User: The target is the regulatory protein IclR from Desulfovibrionaceae.

Target sequence: MIAIRKRFFKPGKESRALSILEGVHACSRVSQSELGHKAGLSGAMVNKYVRELQDAGVLTLTPVNGKAYAYGLTPDGEQTRRNLLGQFCAEIVQIYSALKESVRAKIEPLREEGLLSLALFGASETCEVVLAALEGTPFRVVAIADNDPAKHGQSFRGHVVVPPQLLEKIPCQAVIITSFGRQDEIYEQLTALAVTKNLQIVRL

Starting binder: MSEEKSKLDEIEERVEEKLEKAFKDPNLDEKERKIFRKIYEAWRSGSLGSVKEAVAPYMKPLEEFVEEE

Predicted complex (target, then binder):
């Protein structure tokens, strides 16, 4: 897997510039305080970025009524904004593809062992990505489980979400934890079942 | 005019190349390529307000994946 440079998913020069330019594009009367909030910047740092963008010929300040100013994007500023946004879009696609590839790499040992019947634990957005990564593979998803009682009995991507207790009775050979925020908690919960059922547990 | 490309024009060409390469990624299924193509078309037309909305369903797992790396 190729290491992906994260220009926009981590706070940095390009992500902050994009936030400022988008704020100006959306509202010429946006305050410097609002730009700082949107970009995650202190007032001093906002001043620095705005000044740099002005010096680069990207932003202008125009008097409105002698005491207030409006921001503007020059033609180069509009092109810069579009280019940064395009780079953000490309980064999204690259990271999404890397996530699918990472999922496939983590489940590959199951395929090598012939453990093809899977349960997914966590009816979440991450579960949707895992389902997408499984398309075109010999794996079969036989259950989707979740701890949240409000989800039980509801449909999720063609599966009825079940309570975790039913995994004991379902003929699955492995469980993939599809909830990043509760990985450790769910792993501990599944340990007892794994002993009883000889179940493989896969963490993402 | 056309012979004096700006640095911004060069960057725009590289952005287009990156997006075209991304759409051909074998890890994307046809539904995903269609979604990302709509984002590209919005970018090309200058209709940029909805890009963040279009990607919103995917942002949480992507952010979490980046943090786990």
């Amino acid at each position: 897997m190729i290491a992906i440079r994260k220009r926009f998913f981590k706070p940095g020069k390009e992500s902050r510039a994009l936030s400022i330019l988008e704020g100006v594009h959306a509202c010429s009367r946006v305050s410097q305080s609002e730009l700082g909030h949107k970009a995650g910047l202190s007032g001093a740092m906002v001043n620095k970025y705005v000044r740099e963008l002005q010096d680069a010929g990207v932003l202008t300040l125009t008097p409105v009524n002698g005491k207030a100013y409006a921001y503007g994007l020059t033609p180069d500023g509009e092109q810069t904004r579009r280019n940064l946004l395009g780079q953000f879009c490309a980064e999204i696609v690259q990271i999404y593809s890397a996530l699918k590839e990472s999922v496939r790499a983590k489940i590959e040992p199951l395929r090598e062992e012939g453990l093809l019947s899977l349960a997914l634990f966590g009816a979440s957005e991450t579960c949707e990505v895992v389902l997408a990564a499984l398309e075109g593979t010999p794996f079969r998803v036989v259950a989707i489980a979740d701890n949240d009682p409000a989800k039980h009995g509801q449909s999720f991507r063609g599966h009825v979400v079940v309570p975790p207790q039913l995994l004991e009775k379902i003929p699955c050979q492995a469980v993939i934890i599809t909830s990043f925020g509760r990985q450790d908690e769910i792993y501990e919960q599944l340990t007892a079942l794994a002993v009883t059922k000889n179940l493989q547990i896969v963490r993402l | 005019m056309s012979e004096e490309k700006s640095k911004l024009d060069e960057i725009e060409e590289r952005v287009e190349e990156k997006l075209e390469k991304a759409f051909k990624d074998p890890n994307l299924d046809e539904k995903e390529r269609k979604i990302f193509r709509k984002i590209y078309e919005a970018w090309r037309s200058g209709s940029l307000g909805s890009v963040k909305e279009a990607v919103a369903p995917y942002m949480k797992p992507l952010e979490e994946f980046v943090e786990e790396e």

Reply: Every structure and outcome here reflects how a computational model sees the interface, and none is a laboratory measurement.

User: Is a variant with serine in place of the binder's Leu62 expected to keep, gain or lose binding?

Reply: It is likely to lose a great deal. Leu62, in the binder's fourth helix, rests against the target's Phe9, Ile95 and Tyr96. With serine, no reliable bound arrangement emerges. A small, polar side chain probably cannot satisfy this hydrophobic patch, so the starting design remains the parent.

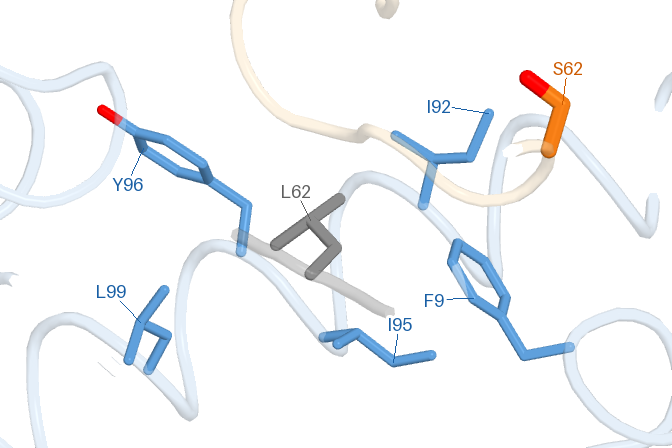
Serine in place of Leu62, overlaid on the parent's pose near target Phe9, Ile95 and Tyr96, with the old side chain gray, the new one orange and target residues blue. Here and below, any dashes link polar atoms that lie close in one sampled model; the description keeps to bonds found in a majority of the models.

User: What would you expect from glycine in place of Ser6 together with leucine in place of Glu64?

Reply: Expect much weaker binding. Position 6, in the first helix, has no lasting contact with the target as either residue. Position 64, in the fourth, lies against the target's Phe180 before and after, and binder Asn27 even gains a hydrogen bond to target Glu101. These contacts don't explain the drop. Glycine can destabilize a helix, but the effects of the two mutations cannot be separated.

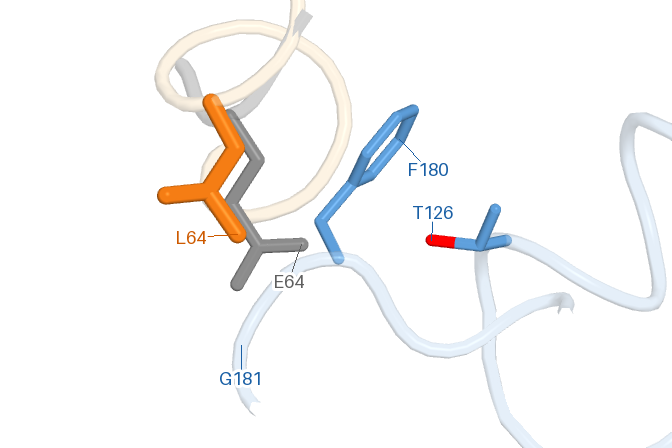
Leucine in place of Glu64, with target Thr126, Phe180 and Gly181.

User: Is methionine in place of Leu28 tolerated without loss of affinity?

Reply: No, predicted affinity falls. Leu28, in the loop after the binder's first helix, makes no consistent target contact, and methionine only grazes target Lys100. Elsewhere, binder Asp29 gains a salt bridge to target Arg157, while binder Trp43 stops packing against target Arg82. That mixed exchange offers no clear cause, and the parent stays.

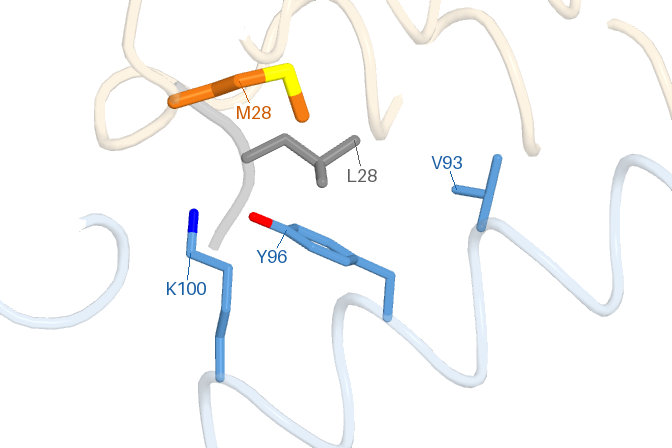
Methionine in place of Leu28, with target Val93, Tyr96 and Lys100.

User: Does a variant with glutamine in place of Leu62 and valine in place of Glu64 keep, gain or lose binding?

Reply: A large loss is likely. In the parent, Leu62 meets the target's Phe9, Ile95 and Tyr96, and Glu64 meets its Phe180, but the variant has no convincing docked position. A polar amide on the hydrophobic patch is a plausible cause, although this pair alone cannot show which mutation matters.

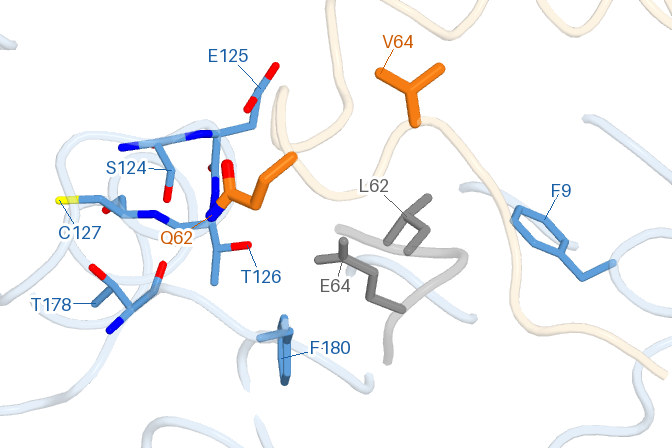
Glutamine in place of Leu62 and valine in place of Glu64, overlaid on the parent's pose near target Phe9, Thr126 and Phe180.

User: What would you expect from threonine in place of Asp29 plus alanine in place of Glu63?

Reply: Expect stronger binding, probably. Asp29, in the loop before the second helix, puts a negative charge close to the target's negative Glu135, whereas neutral threonine packs against that residue. In the fourth helix, Glu63 leans on target Phe9, which alanine just brushes. Relief of charge repulsion may help, but neither mutation is tested alone. Both carry forward in the new parent.

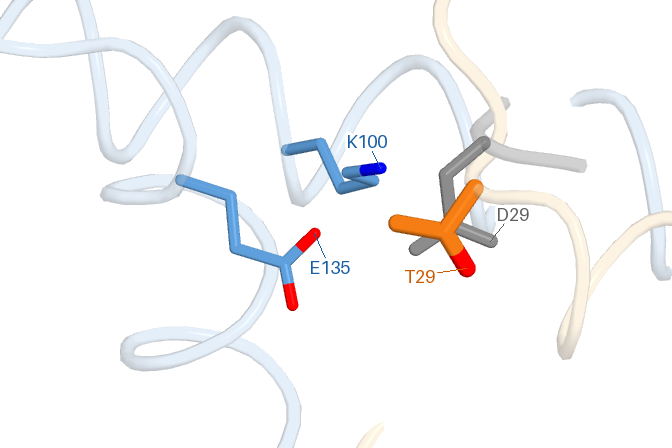
Threonine in place of Asp29, with target Lys100 and Glu135.

User: Is isoleucine in place of Leu28 tolerated?

Reply: No, predicted affinity drops sharply. In this parent, leucine and isoleucine both merely skim target Lys100. Binder Glu32 gains packing with that lysine, but the first helix loses contacts: Leu8 with target Gln79 and Asn83, and Ala22 with target Val93. Isoleucine branches next to the backbone, which might reshape the loop and shift that helix. The mutation is dropped.

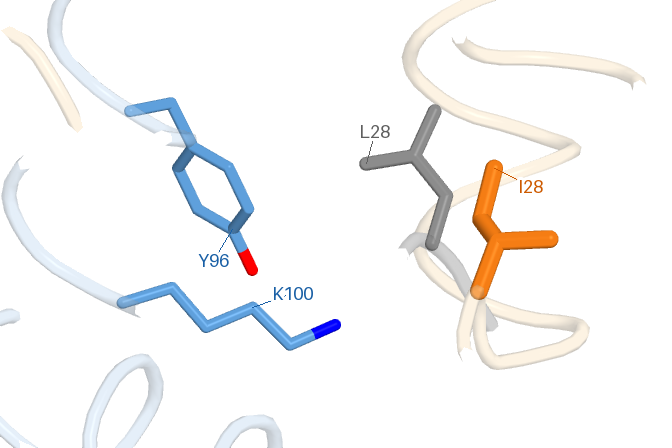
Isoleucine in place of Leu28, with target Tyr96 and Lys100.

User: Is glutamine in place of Glu32 expected to keep, gain or lose binding?

Reply: It is likely to lose heavily. Glu32, in the second helix, packs against and hydrogen-bonds to target Tyr96, and forms a salt bridge with target Lys100. Glutamine hydrogen-bonds to Lys100 and the backbone of target Ala132, but gives up both Tyr96 and the charge pairing. Binder Leu8, Ala22 and Trp43 also lose contacts. Since the side chains are similar in size, the negative charge seems important, and Glu32 stays.

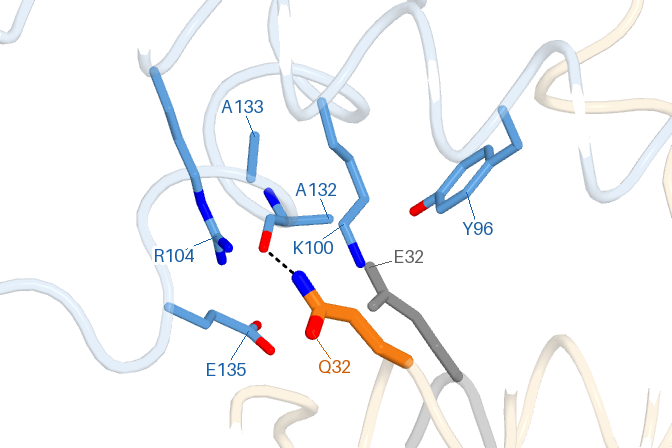
Glutamine in place of Glu32, with target Tyr96, Lys100 and Ala132.

User: What would you expect from glutamine in place of Leu62 by itself?

Reply: Expect far weaker binding. Leucine's packing with target Phe9, Ile95 and Tyr96 gives way to a complex that cannot be modelled with confidence. Burying an amide without hydrogen-bond partners is costly, and this mutation could account for the earlier result with valine in place of Glu64, leaving that valine's effect unknown.

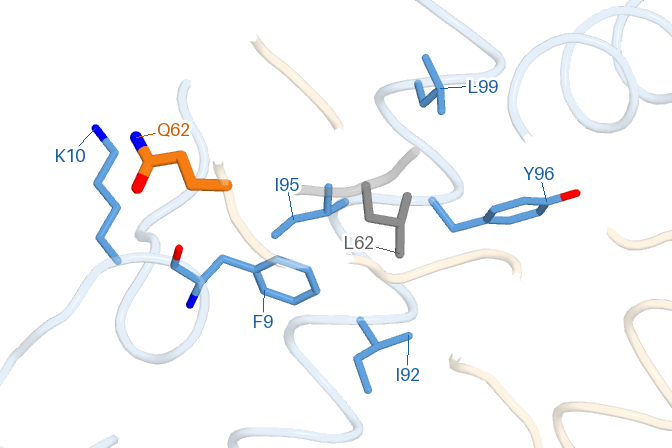
Glutamine in place of Leu62, overlaid on the parent's pose near target Phe9, Ile95 and Tyr96.

User: Is histidine in place of Leu62 tolerated?

Reply: No, the predicted loss of affinity is large, with no dependable binding arrangement. A ring might seem a good partner for the target's aromatic Phe9 and Tyr96, but histidine's is polar and rigid, and presumably fits poorly where leucine packs. The parent is unchanged.

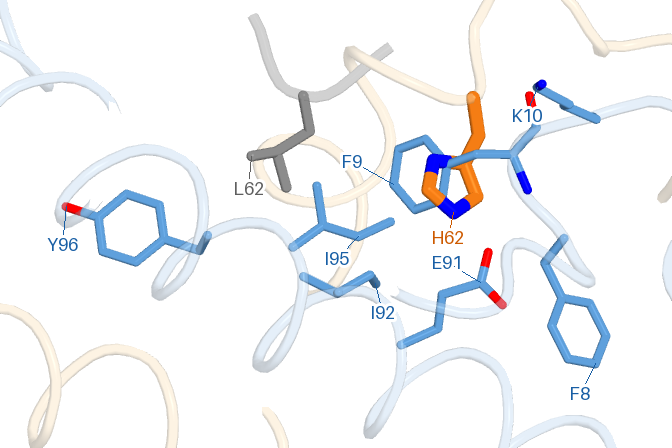
Histidine in place of Leu62, overlaid on the parent's pose near target Phe9, Ile95 and Tyr96.

User: Does valine in place of Leu62 keep, gain or lose binding?

Reply: It is likely to gain. Valine is shorter than leucine yet retains the contacts with target Phe9, Ile95 and Tyr96. Beside it, binder Pro61 moves from target Thr126 to Val129. Binder Glu32 adds packing with target Lys100, while binder Val51 loses target Cys89. Taken with serine, glutamine and histidine, this suggests the patch needs a nonpolar side chain, and a compact one may let the helix settle better. Val62 joins the parent.

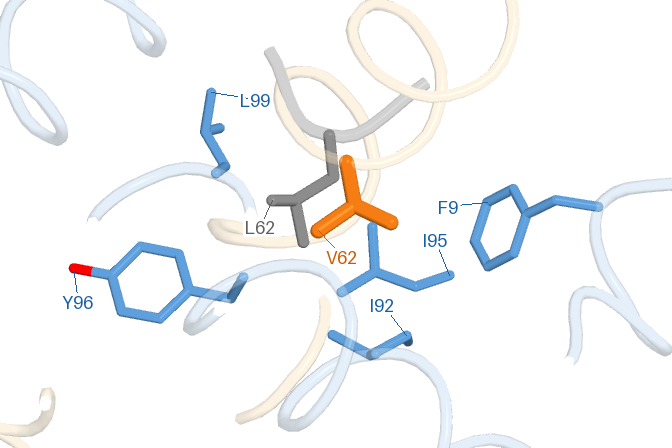
Valine in place of Leu62, with target Phe9, Ile95 and Tyr96.

User: What would you expect from isoleucine in place of Tyr58?

Reply: Expect tighter binding, probably. Tyr58, in the loop before the fourth helix, lies against target Tyr96. Isoleucine keeps that contact and also reaches target Ile92. Binder Val51 picks up target Phe88 and Cys89, and binder Gly46 gains a backbone hydrogen bond to target Arg81. Target Arg82 loses its salt bridge with binder Glu12 and its packing with binder Trp43. A smaller aliphatic side chain may nest more closely against this hydrophobic surface. Ile58 carries forward.

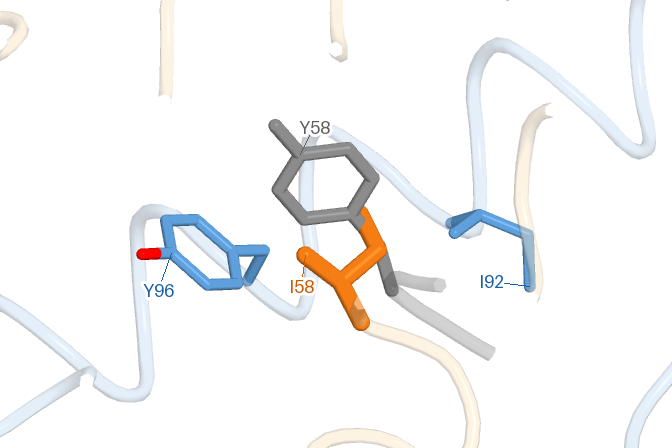
Isoleucine in place of Tyr58, with target Ile92 and Tyr96.

User: Is tyrosine in place of Glu68 tolerated?

Reply: Yes, with predicted affinity about unchanged. Near the end of the fourth helix, either residue rests on target Phe180. The aromatic ring finds no additional partner, which may explain the lack of benefit. The parent keeps Glu68.

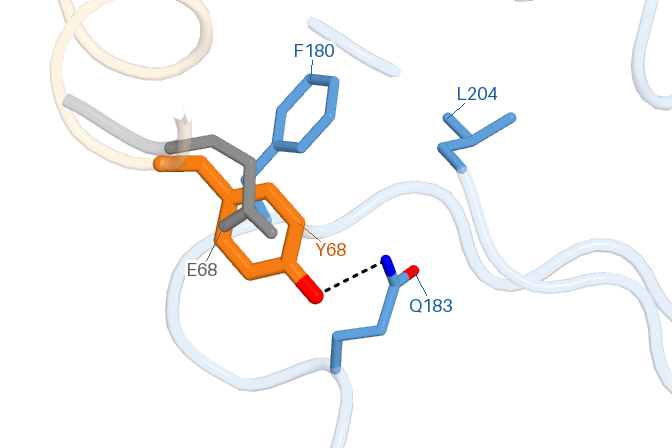
Tyrosine in place of Glu68, with target Phe180, Gln183 and Leu204.

User: Does isoleucine in place of Val15 keep, gain or lose binding?

Reply: It is likely to keep about the same binding. Val15, in the first helix, sits against target Gly86 and Gln87, and the slightly longer isoleucine also touches target Asn83. There seems to be room for the extra carbon but little reward, so Val15 stays.

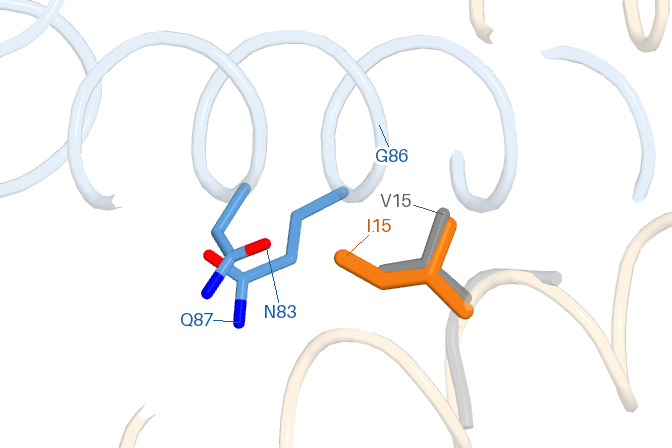
Isoleucine in place of Val15, with target Asn83, Gly86 and Gln87.

User: What would you expect from phenylalanine in place of Leu28?

Reply: Expect roughly unchanged binding. Where leucine only grazes target Lys100, the ring packs against it and against target Tyr96 and Ser97. However, binder Ala22 loses target Val93, perhaps offsetting the gain. Like methionine and isoleucine, phenylalanine fails to improve on leucine, which is retained.

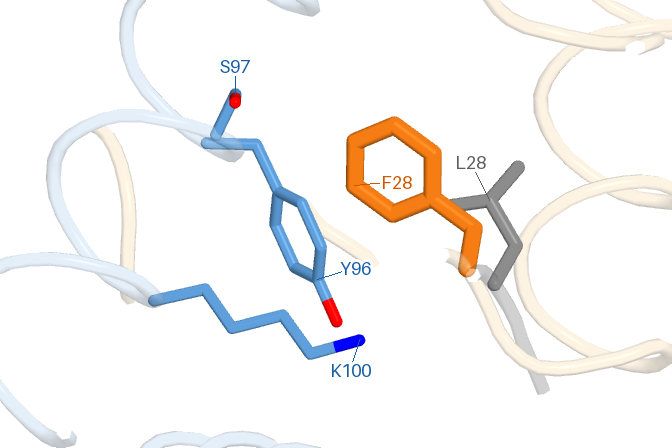
Phenylalanine in place of Leu28, with target Tyr96, Ser97 and Lys100.

User: Are arginine in place of Asn27 and tyrosine in place of Trp43 tolerated together?

Reply: No, predicted affinity declines. In the first loop, arginine preserves the backbone hydrogen bond to target Lys100 and adds a salt bridge to target Glu101, but it also lies against the target's like-charged Arg104. In the second helix, tyrosine still covers target Gly86 but lacks tryptophan's hydrogen bond to the backbone of target Arg82. Binder Leu48 gains packing with target Leu85 and Phe88. The repulsion, the missing bond or both could be responsible, and neither mutation is kept.

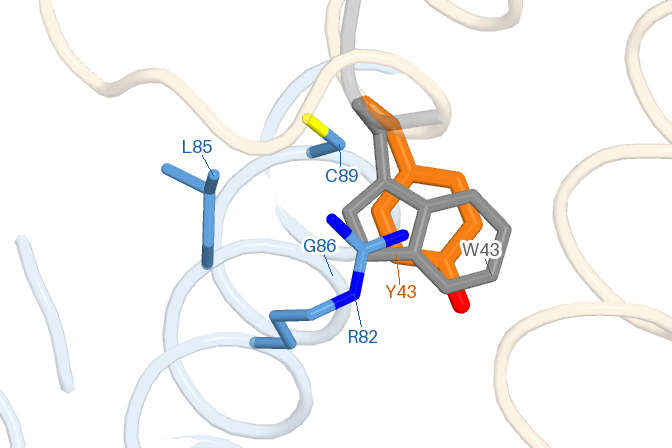
Tyrosine in place of Trp43, with target Arg82, Leu85, Gly86 and Cys89.

User: Which design is best overall?

Reply: The current parent, which differs from the start by Thr29, Ile58, Val62 and Ala63. It is predicted to bind far better than the starting design, with a confidently modelled interface.

Final binder: MSEEKSKLDEIEERVEEKLEKAFKDPNLTEKERKIFRKIYEAWRSGSLGSVKEAVAPIMKPVAEFVEEE

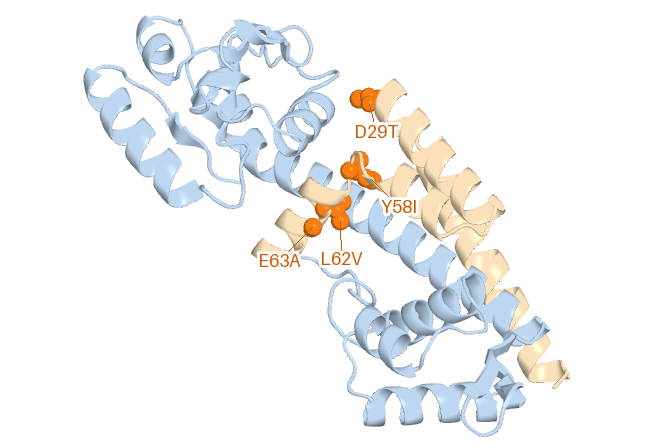
The whole final complex, with the target pale blue, the binder pale orange and side chains that differ from the start as orange spheres.

User: What does this target want from a binder?

Reply: The predictions favor compact, nonpolar side chains on the target's hydrophobic surface: binder Val62 against Phe9, Ile95 and Tyr96, and binder Ile58 against Ile92 and Tyr96. Binder Leu19, Phe36, Val51, Phe65 and Val66 extend that packing, though none is varied here. They also favor a negative charge at binder position 32, where glutamate engages target Tyr96 and Lys100. With less certainty, because the mutations come in pairs, they support a neutral residue at binder position 29, beside target Glu135, and keeping binder Trp43 for its hydrogen bond to the target's backbone.

The main things to avoid are polar residues at binder position 62, removing the charge of Glu32, and isoleucine or methionine in place of Leu28. Larger side chains at binder positions 15, 28 and 68 can be accommodated, but those tried bring no predicted gain in binding.